Client: Which surface does this nanobody cover on its target, the HD-GYP domain-containing protein from Agathobacter rectalis?

The target sequence is MPLIESLGIESVIVEDPYENYESPNSIVDPAIFDKYVEKVRRLMESHIYHDGKSLKEFEIIANDIVHDINDMPYDVIVDIKESNSDLYEHTVMVTLLSVLVARKLKLDEKRKYNIAVGCLLHDIGLRFIVTRYKNRDFSNANPAELFEYKKHTILGYSALDEESWIAPISMKMVLSHHENMAGTGFPMKQKNKELECRIIQACDAFDSLISGMECKRICVQEAINQIKENNGKLMLHNRLNLMLDKNISILQVI

The starting nanobody is EVQLVESGGGLVQPGGSLRLSCAASGFPFQFFDMSWVRQAPGKGLEWIGRINFDGSTYYNPSLKSLVTISRDNSKNTLYLQMNSLRAEDTATYYCARISVVTNSPRYWGQGTTVTVSS

Predicted starting complex, target first:
Amino acid sequence: MPLIESLGIESVIVEDPYENYESPNSIVDPAIFDKYVEKVRRLMESHIYHDGKSLKEFEIIANDIVHDINDMPYDVIVDIKESNSDLYEHTVMVTLLSVLVARKLKLDEKRKYNIAVGCLLHDIGLRFIVTRYKNRDFSNANPAELFEYKKHTILGYSALDEESWIAPISMKMVLSHHENMAGTGFPMKQKNKELECRIIQACDAFDSLISGMECKRICVQEAINQIKENNGKLMLHNRLNLMLDKNISILQVI
Amino acid sequence: EVQLVESGGGLVQPGGSLRLSCAASGFPFQFFDMSWVRQAPGKGLEWIGRINFDGSTYYNPSLKSLVTISRDNSKNTLYLQMNSLRAEDTATYYCARISVVTNSPRYWGQGTTVTVSS
């Protein structure tokens, strides 16, 4: 009990691994989450207002997030109940979720780092679209607004191409985070086989749905159901859905 | 490595037409906005126009009726069609890749020289 509490996580495993746990409501301590959000905000706004000031400090944030996730108890289960539609809170949440999923899938340190970088930078292209974007529910957007919004994946990729420190897989994550295995996403309508791309696609969709970022907000259980239904039609790997389900909805007594 | 190689320049008579090409390599051409810029002898750089990755074009108003920019993403090639050429169109013509961050040319080709002379 005391050691688990010192990590900001309140979780206990019983005879049934999913029964009667009081899981933490956040992946990291709220103070640590807010600190990451402020760092991301500062770096992104510095880049925006200083005409391409280097994004290399994101390496530090990515490494710190991977270390924080690695230090969590191996079998921790997080009961995420809500998220906020603030762009930088969304960015940090997607990063934490994706790295946690990657850890649960036993991806090595380099892959977890590359996932963190791709997630931290995935929406940078939003600064370059003609209409400033903030917390829009696109359910009522006209086709021109949707077309302009959808450019952010390519614009993000193009902006980051000048950053030599970013791994190719992280660049592919930025380009592809709105693709799906049905080939109906954007910008290329590709079916990405890379696990890194599949992870950000699922985690970005989940956080967007529960926060109302870019869409109408829905509750956690409905968001899980929609992702699972899409995966039944759209994904080749049921393991990613199971791991996401285990991390988000597992606090039920078996 | 980003590489841009212009071709198609040369000597042309006043009133003639010319199509310049720019072969791009070392980057996914289809995702980038591209530009044409020229420099007449002893003069500064003059923006001709740009074509965005989505095919939208924008032109220097003073040249708009004389030039057409196009791209073929399957061949990684940018084109500049010039018509009704005048002696004042004598210049070195450069292909450039636009930086999304600065919204200005960042990577340049070596240029191809066009001379309009009788």

Consultant: It covers a mostly helical patch where hydrophobic side chains lie among charged ones. All the structures and binding effects here are computational estimates that only experiments could confirm. Numbering runs sequentially along each chain, without an antibody scheme. Each mutant is built on and compared with the template, the best design so far.

Client: The binder's Arg106, in the CDR3 loop, only grazes target Glu162. What does Arg106His do?

Consultant: Predicted binding is greatly reduced, and no reliable pose emerges. Arginine's positive charge may matter more near this acidic residue than the light contact suggests.

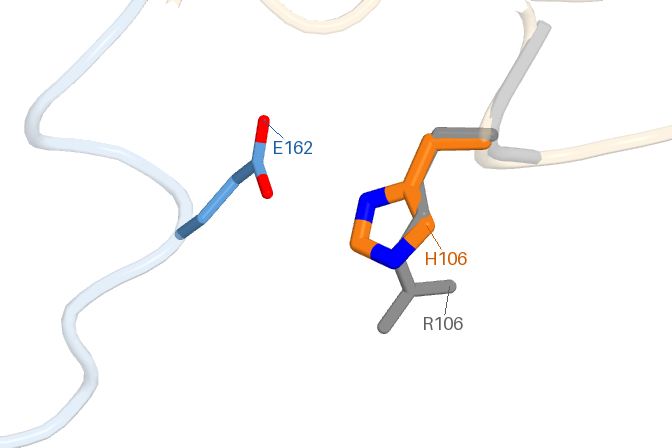
Arg106His is overlaid on the template's pose near target Glu162, with the old side chain gray, the new one orange and target residues blue. Throughout, dashed lines are the polar contacts of just the one model drawn; the description keeps to bonds found in a majority of the models.

Client: What if Arg106Ala puts a small side chain near Glu162 instead?

Consultant: That also leaves predicted binding sharply reduced, with no dependable pose. Alanine and histidine both lack arginine's reach and steady charge, a plausible common cause.

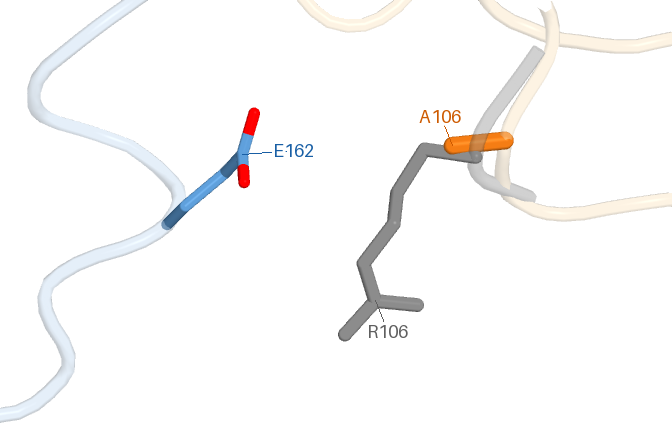
Arg106Ala is overlaid on the template's pose beside target Glu162.

Client: Arg97 in CDR3 forms a salt bridge with target Asp161. How does Arg97Gly fare?

Consultant: Predicted binding is strongly reduced, and the binder cannot be placed with confidence. Glycine cannot form that bridge and may also loosen the loop.

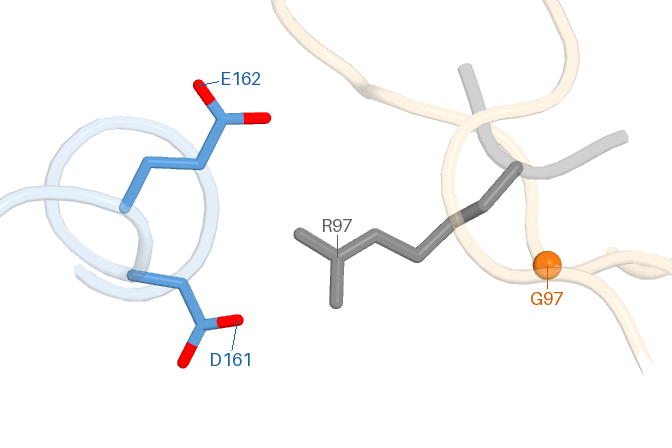
Arg97Gly is shown with target Asp161 and Glu162.

Client: Another salt bridge joins Asp54 in CDR2 to target Lys151. What about Asp54Ser?

Consultant: This mutant has reduced predicted binding. Serine merely brushes target Phe147, apparently too little to replace the lost charge pair.

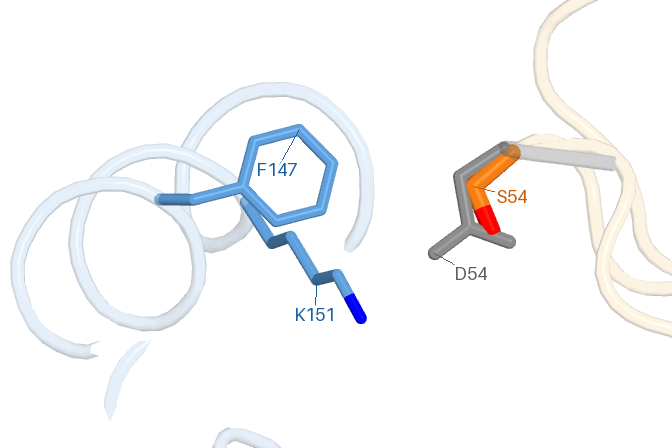
Asp54Ser is shown with target Phe147 and Lys151.

Client: Its neighbor Phe53 rests against target Lys151, Ile154 and Leu155. What happens with Phe53His?

Consultant: Predicted binding is much reduced. Histidine still meets Ile154 and Leu155 but loses Lys151. Its smaller, more polar ring probably suits these hydrocarbon surfaces less well.

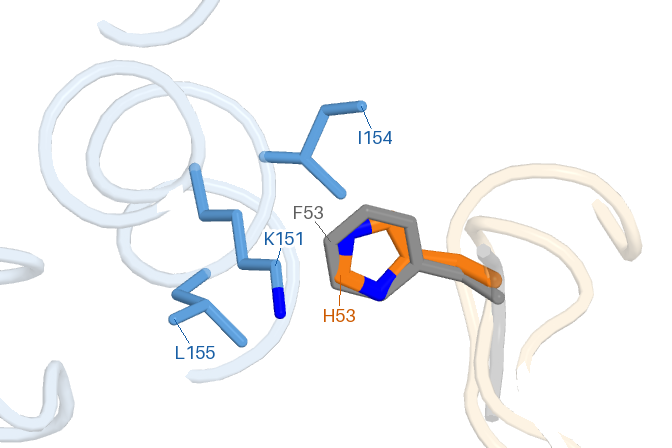
Phe53His appears beside target Lys151, Ile154 and Leu155.

Client: In CDR3, Val100 contacts target Phe128, Leu155, Ser158 and Ala159, while Thr102 has no consistent partner. What comes of Val100Thr + Thr102Asn?

Consultant: Predicted binding is improved, and this mutant becomes the template. Thr100 keeps those contacts except Leu155 and hydrogen-bonds to Ser158, while Asn102 finds no lasting contact. Two hydrogen bonds disappear, from the binder's Phe31 backbone to target Ser158 and from binder Ser99 to target Glu162. Adding a hydroxyl within a valine-like shape may help, but neither substitution can take the credit alone.

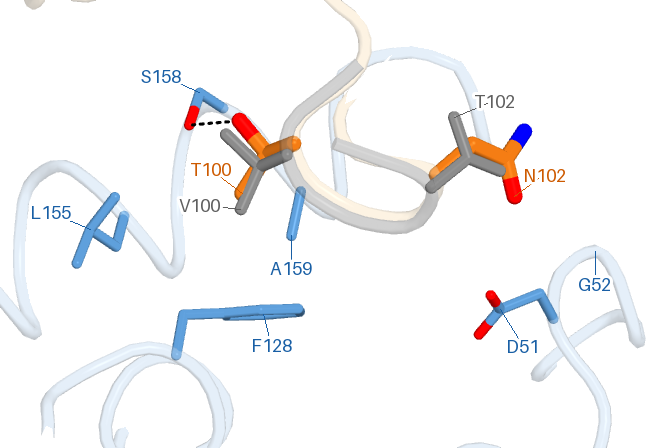
Val100Thr + Thr102Asn is shown with target Asp51, Gly52, Phe128, Leu155, Ser158 and Ala159.

Client: With Thr100 now against target Phe128, Ser158 and Ala159, what does Thr100Tyr give?

Consultant: It gives greatly reduced predicted binding and no trustworthy pose. The large ring probably cannot fit where threonine sits.

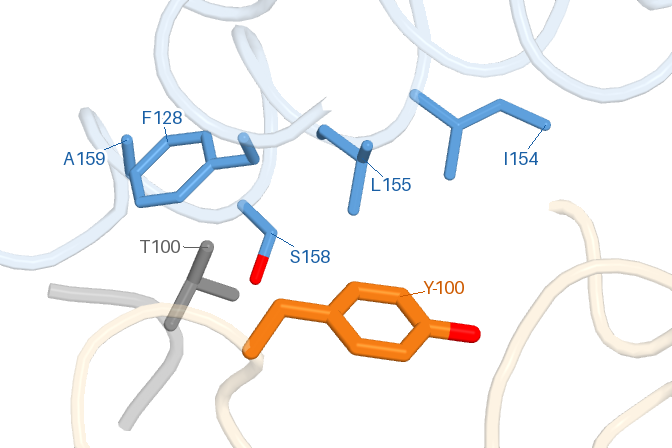
Thr100Tyr is shown with target Phe128, Ile154, Leu155, Ser158 and Ala159.

Client: Gln30 in CDR1 just brushes target Met188, and the binder's Thr100 hydrogen-bonds to target Ser158. How about Gln30Arg + Thr100Val?

Consultant: Together they leave predicted binding strongly reduced. Arg30 likewise only skims Met188, and Val100 keeps threonine's packing without the hydrogen bond. Losing that bond may contribute, though its effect cannot be separated from the new arginine's.

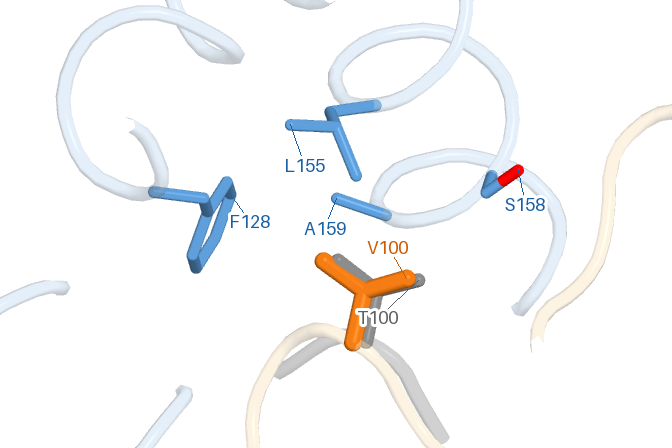
Thr100Val appears with target Phe128, Leu155, Ser158 and Ala159.

Client: Phe31 in CDR1 nestles among target Ile154, Tyr157, Leu175 and Met188, and binder Arg97 pairs with target Asp161. What about Phe31Tyr + Arg97Ser?

Consultant: Predicted binding is heavily reduced, with the pose uncertain. Serine cannot keep the salt bridge, and tyrosine brings a hydroxyl into a largely nonpolar site. Either or both could be responsible.

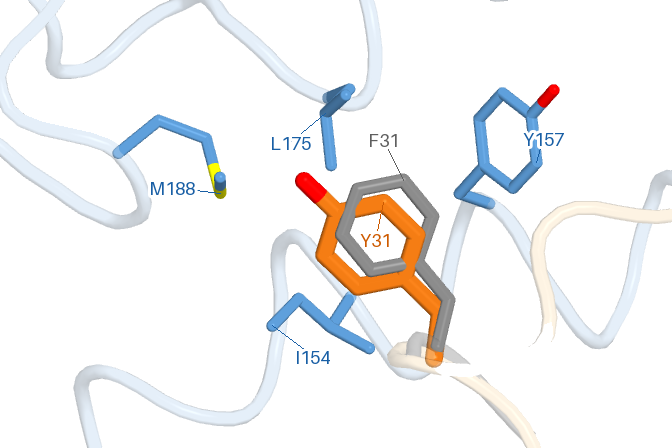
Phe31Tyr is overlaid on the template's pose among target Ile154, Tyr157, Leu175 and Met188.

Client: What does Thr100His do where threonine meets target Phe128, Ser158 and Ala159?

Consultant: Predicted binding is far reduced, and no convincing pose results. Histidine can form hydrogen bonds, but like tyrosine it is probably too bulky here.

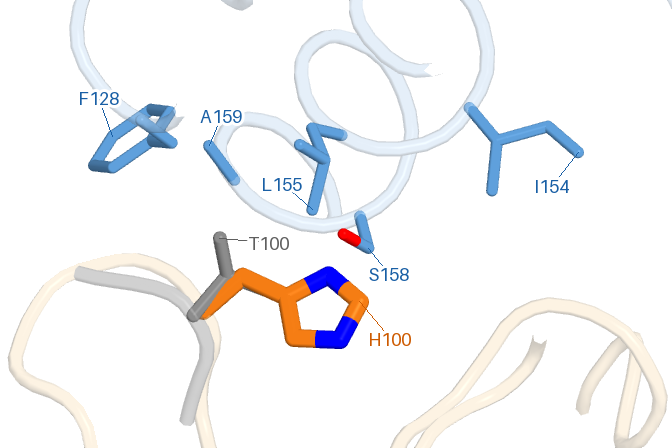
Thr100His is overlaid on the template's pose near target Phe128, Ile154, Leu155, Ser158 and Ala159.

Client: Pro28 in CDR1 lies against target Tyr157. How does Pro28Val fare?

Consultant: With valine, predicted binding is improved, so the substitution joins the template. Val28 touches Tyr157 only lightly in this mutant, so contacts do not explain the gain. Releasing proline's backbone constraint might help the loop settle.

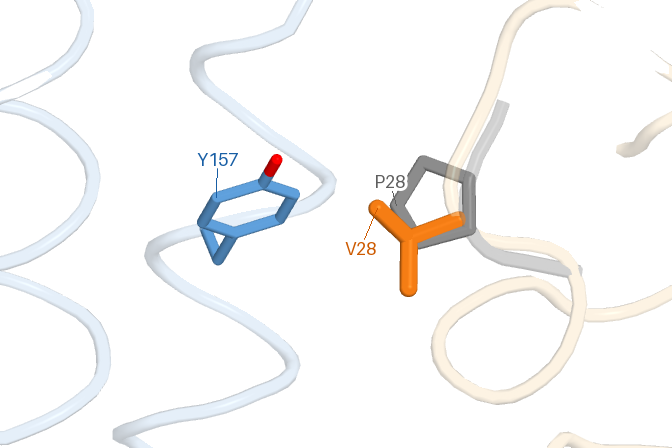
Pro28Val is shown beside target Tyr157.

Client: And Phe31Lys, replacing the ring that sits among target Ile154, Tyr157, Leu175 and Met188?

Consultant: Predicted binding is sharply reduced, leaving no reliable pose. Burying a charge among those residues is likely costly, as is losing the ring's broad packing surface.

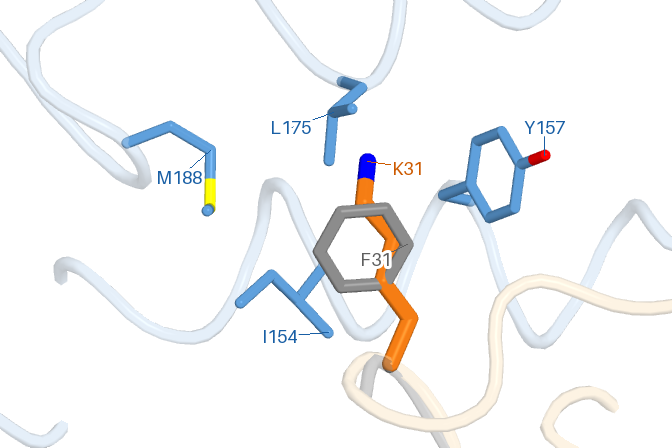
Phe31Lys is overlaid on the template's pose among target Ile154, Tyr157, Leu175 and Met188.

Client: In this template, the binder's Asp54 touches target Phe147 as well as bridging to Lys151. What does Asp54Thr do?

Consultant: Predicted binding is essentially unchanged, and the template keeps aspartate. Threonine loses the salt bridge but packs against both residues. Its methyl group, which serine lacks, may make up the difference, although those two mutants come from different templates.

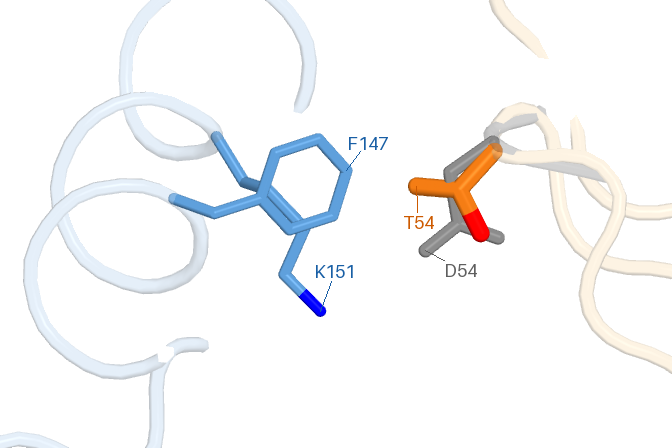
Asp54Thr appears with target Phe147 and Lys151.

Client: What if Phe53Ala removes the ring that contacts target Lys151, Ile154 and Leu155?

Consultant: Then predicted binding is greatly reduced. Alanine makes no persistent contact with the target. Taken with histidine, this suggests that the position needs both size and hydrophobicity.

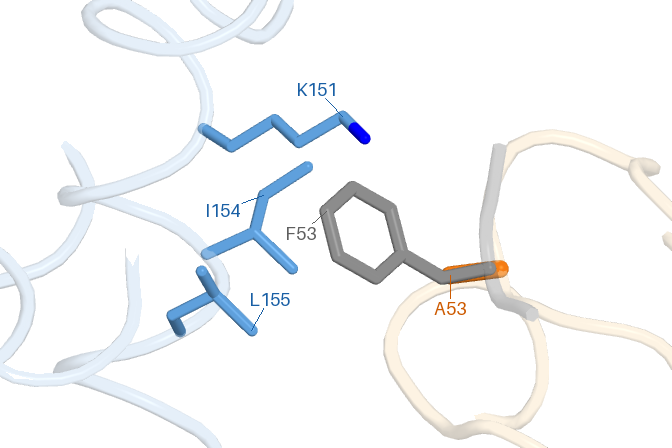
Phe53Ala is shown with target Lys151, Ile154 and Leu155.

Client: Val101 in CDR3 contacts target His47 and Ala159. What happens with Val101Arg?

Consultant: Predicted binding is improved, and Arg101 enters the template. It lies against target Tyr49, Phe128, Ala159 and Glu163, forming a salt bridge with that glutamate. Its backbone hydrogen-bonds to target His50, and it also bonds to the target backbone at Lys53 and Ala159. Arginine's length and charged tip seem to engage polar partners that valine cannot.

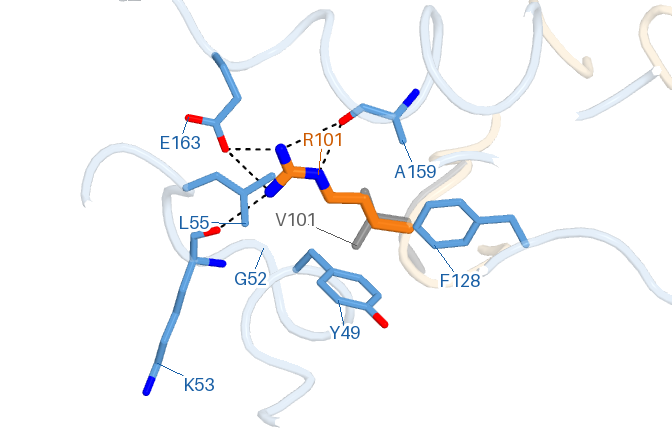
Val101Arg is shown with target Tyr49, Gly52, Lys53, Leu55, Phe128, Ala159 and Glu163.

Client: The binder's Thr100 now touches target Phe128, Leu155, Ser158 and Ala159, still hydrogen-bonding to Ser158. What about Thr100Leu?

Consultant: That mutant's predicted binding is much reduced. Leucine loses the hydrogen bond and the Ala159 contact. Binder Arg101 also loses target Tyr49 and Lys53, and binder Asp54 loses target Phe147. The binder's Phe31 and Ser99 regain their hydrogen bonds and its Phe32 gains contact with target Tyr157, evidently without compensating. The longer side chain probably shifts how the binder sits.

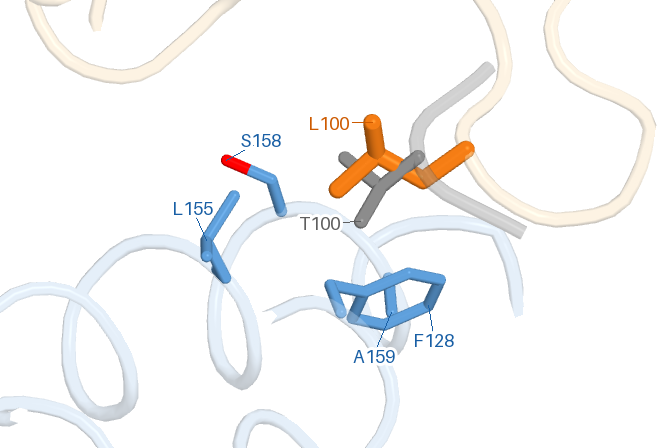
Thr100Leu appears with target Phe128, Leu155, Ser158 and Ala159.

Client: Which design ranks best overall?

Consultant: The one carrying Pro28Val + Val100Thr + Val101Arg + Thr102Asn. Its predicted binding is greatly improved over the start, and its interface is modelled with confidence.

Its sequence is EVQLVESGGGLVQPGGSLRLSCAASGFVFQFFDMSWVRQAPGKGLEWIGRINFDGSTYYNPSLKSLVTISRDNSKNTLYLQMNSLRAEDTATYYCARISTRNNSPRYWGQGTTVTVSS

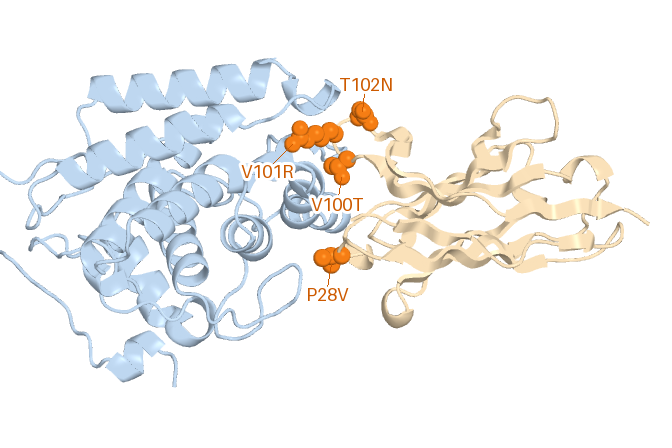
The whole final complex shows the target in pale blue and the binder in pale orange, with side chains that differ from the start as orange spheres.

Client: What does this target want from a binder?

Consultant: The predictions favor hydrophobic rings at binder positions 31 and 53, with Phe31 among target Ile154, Tyr157, Leu175 and Met188, and Phe53 against target Lys151, Ile154 and Leu155. They also favor arginines at binder positions 97, 101 and 106, which in the best design pair with target Asp161, Glu163 and Glu162, respectively.

Binder position 100 appears to need a compact side chain, preferably threonine bonding to target Ser158, though its benefit over valine is seen only alongside other substitutions. Valine is preferred to proline at binder position 28, and position 54 accepts aspartate or threonine better than serine. The predictions argue against adding bulk at 100, placing lysine at 31, making 53 smaller or more polar, and removing the arginines that face the target's acidic stretch.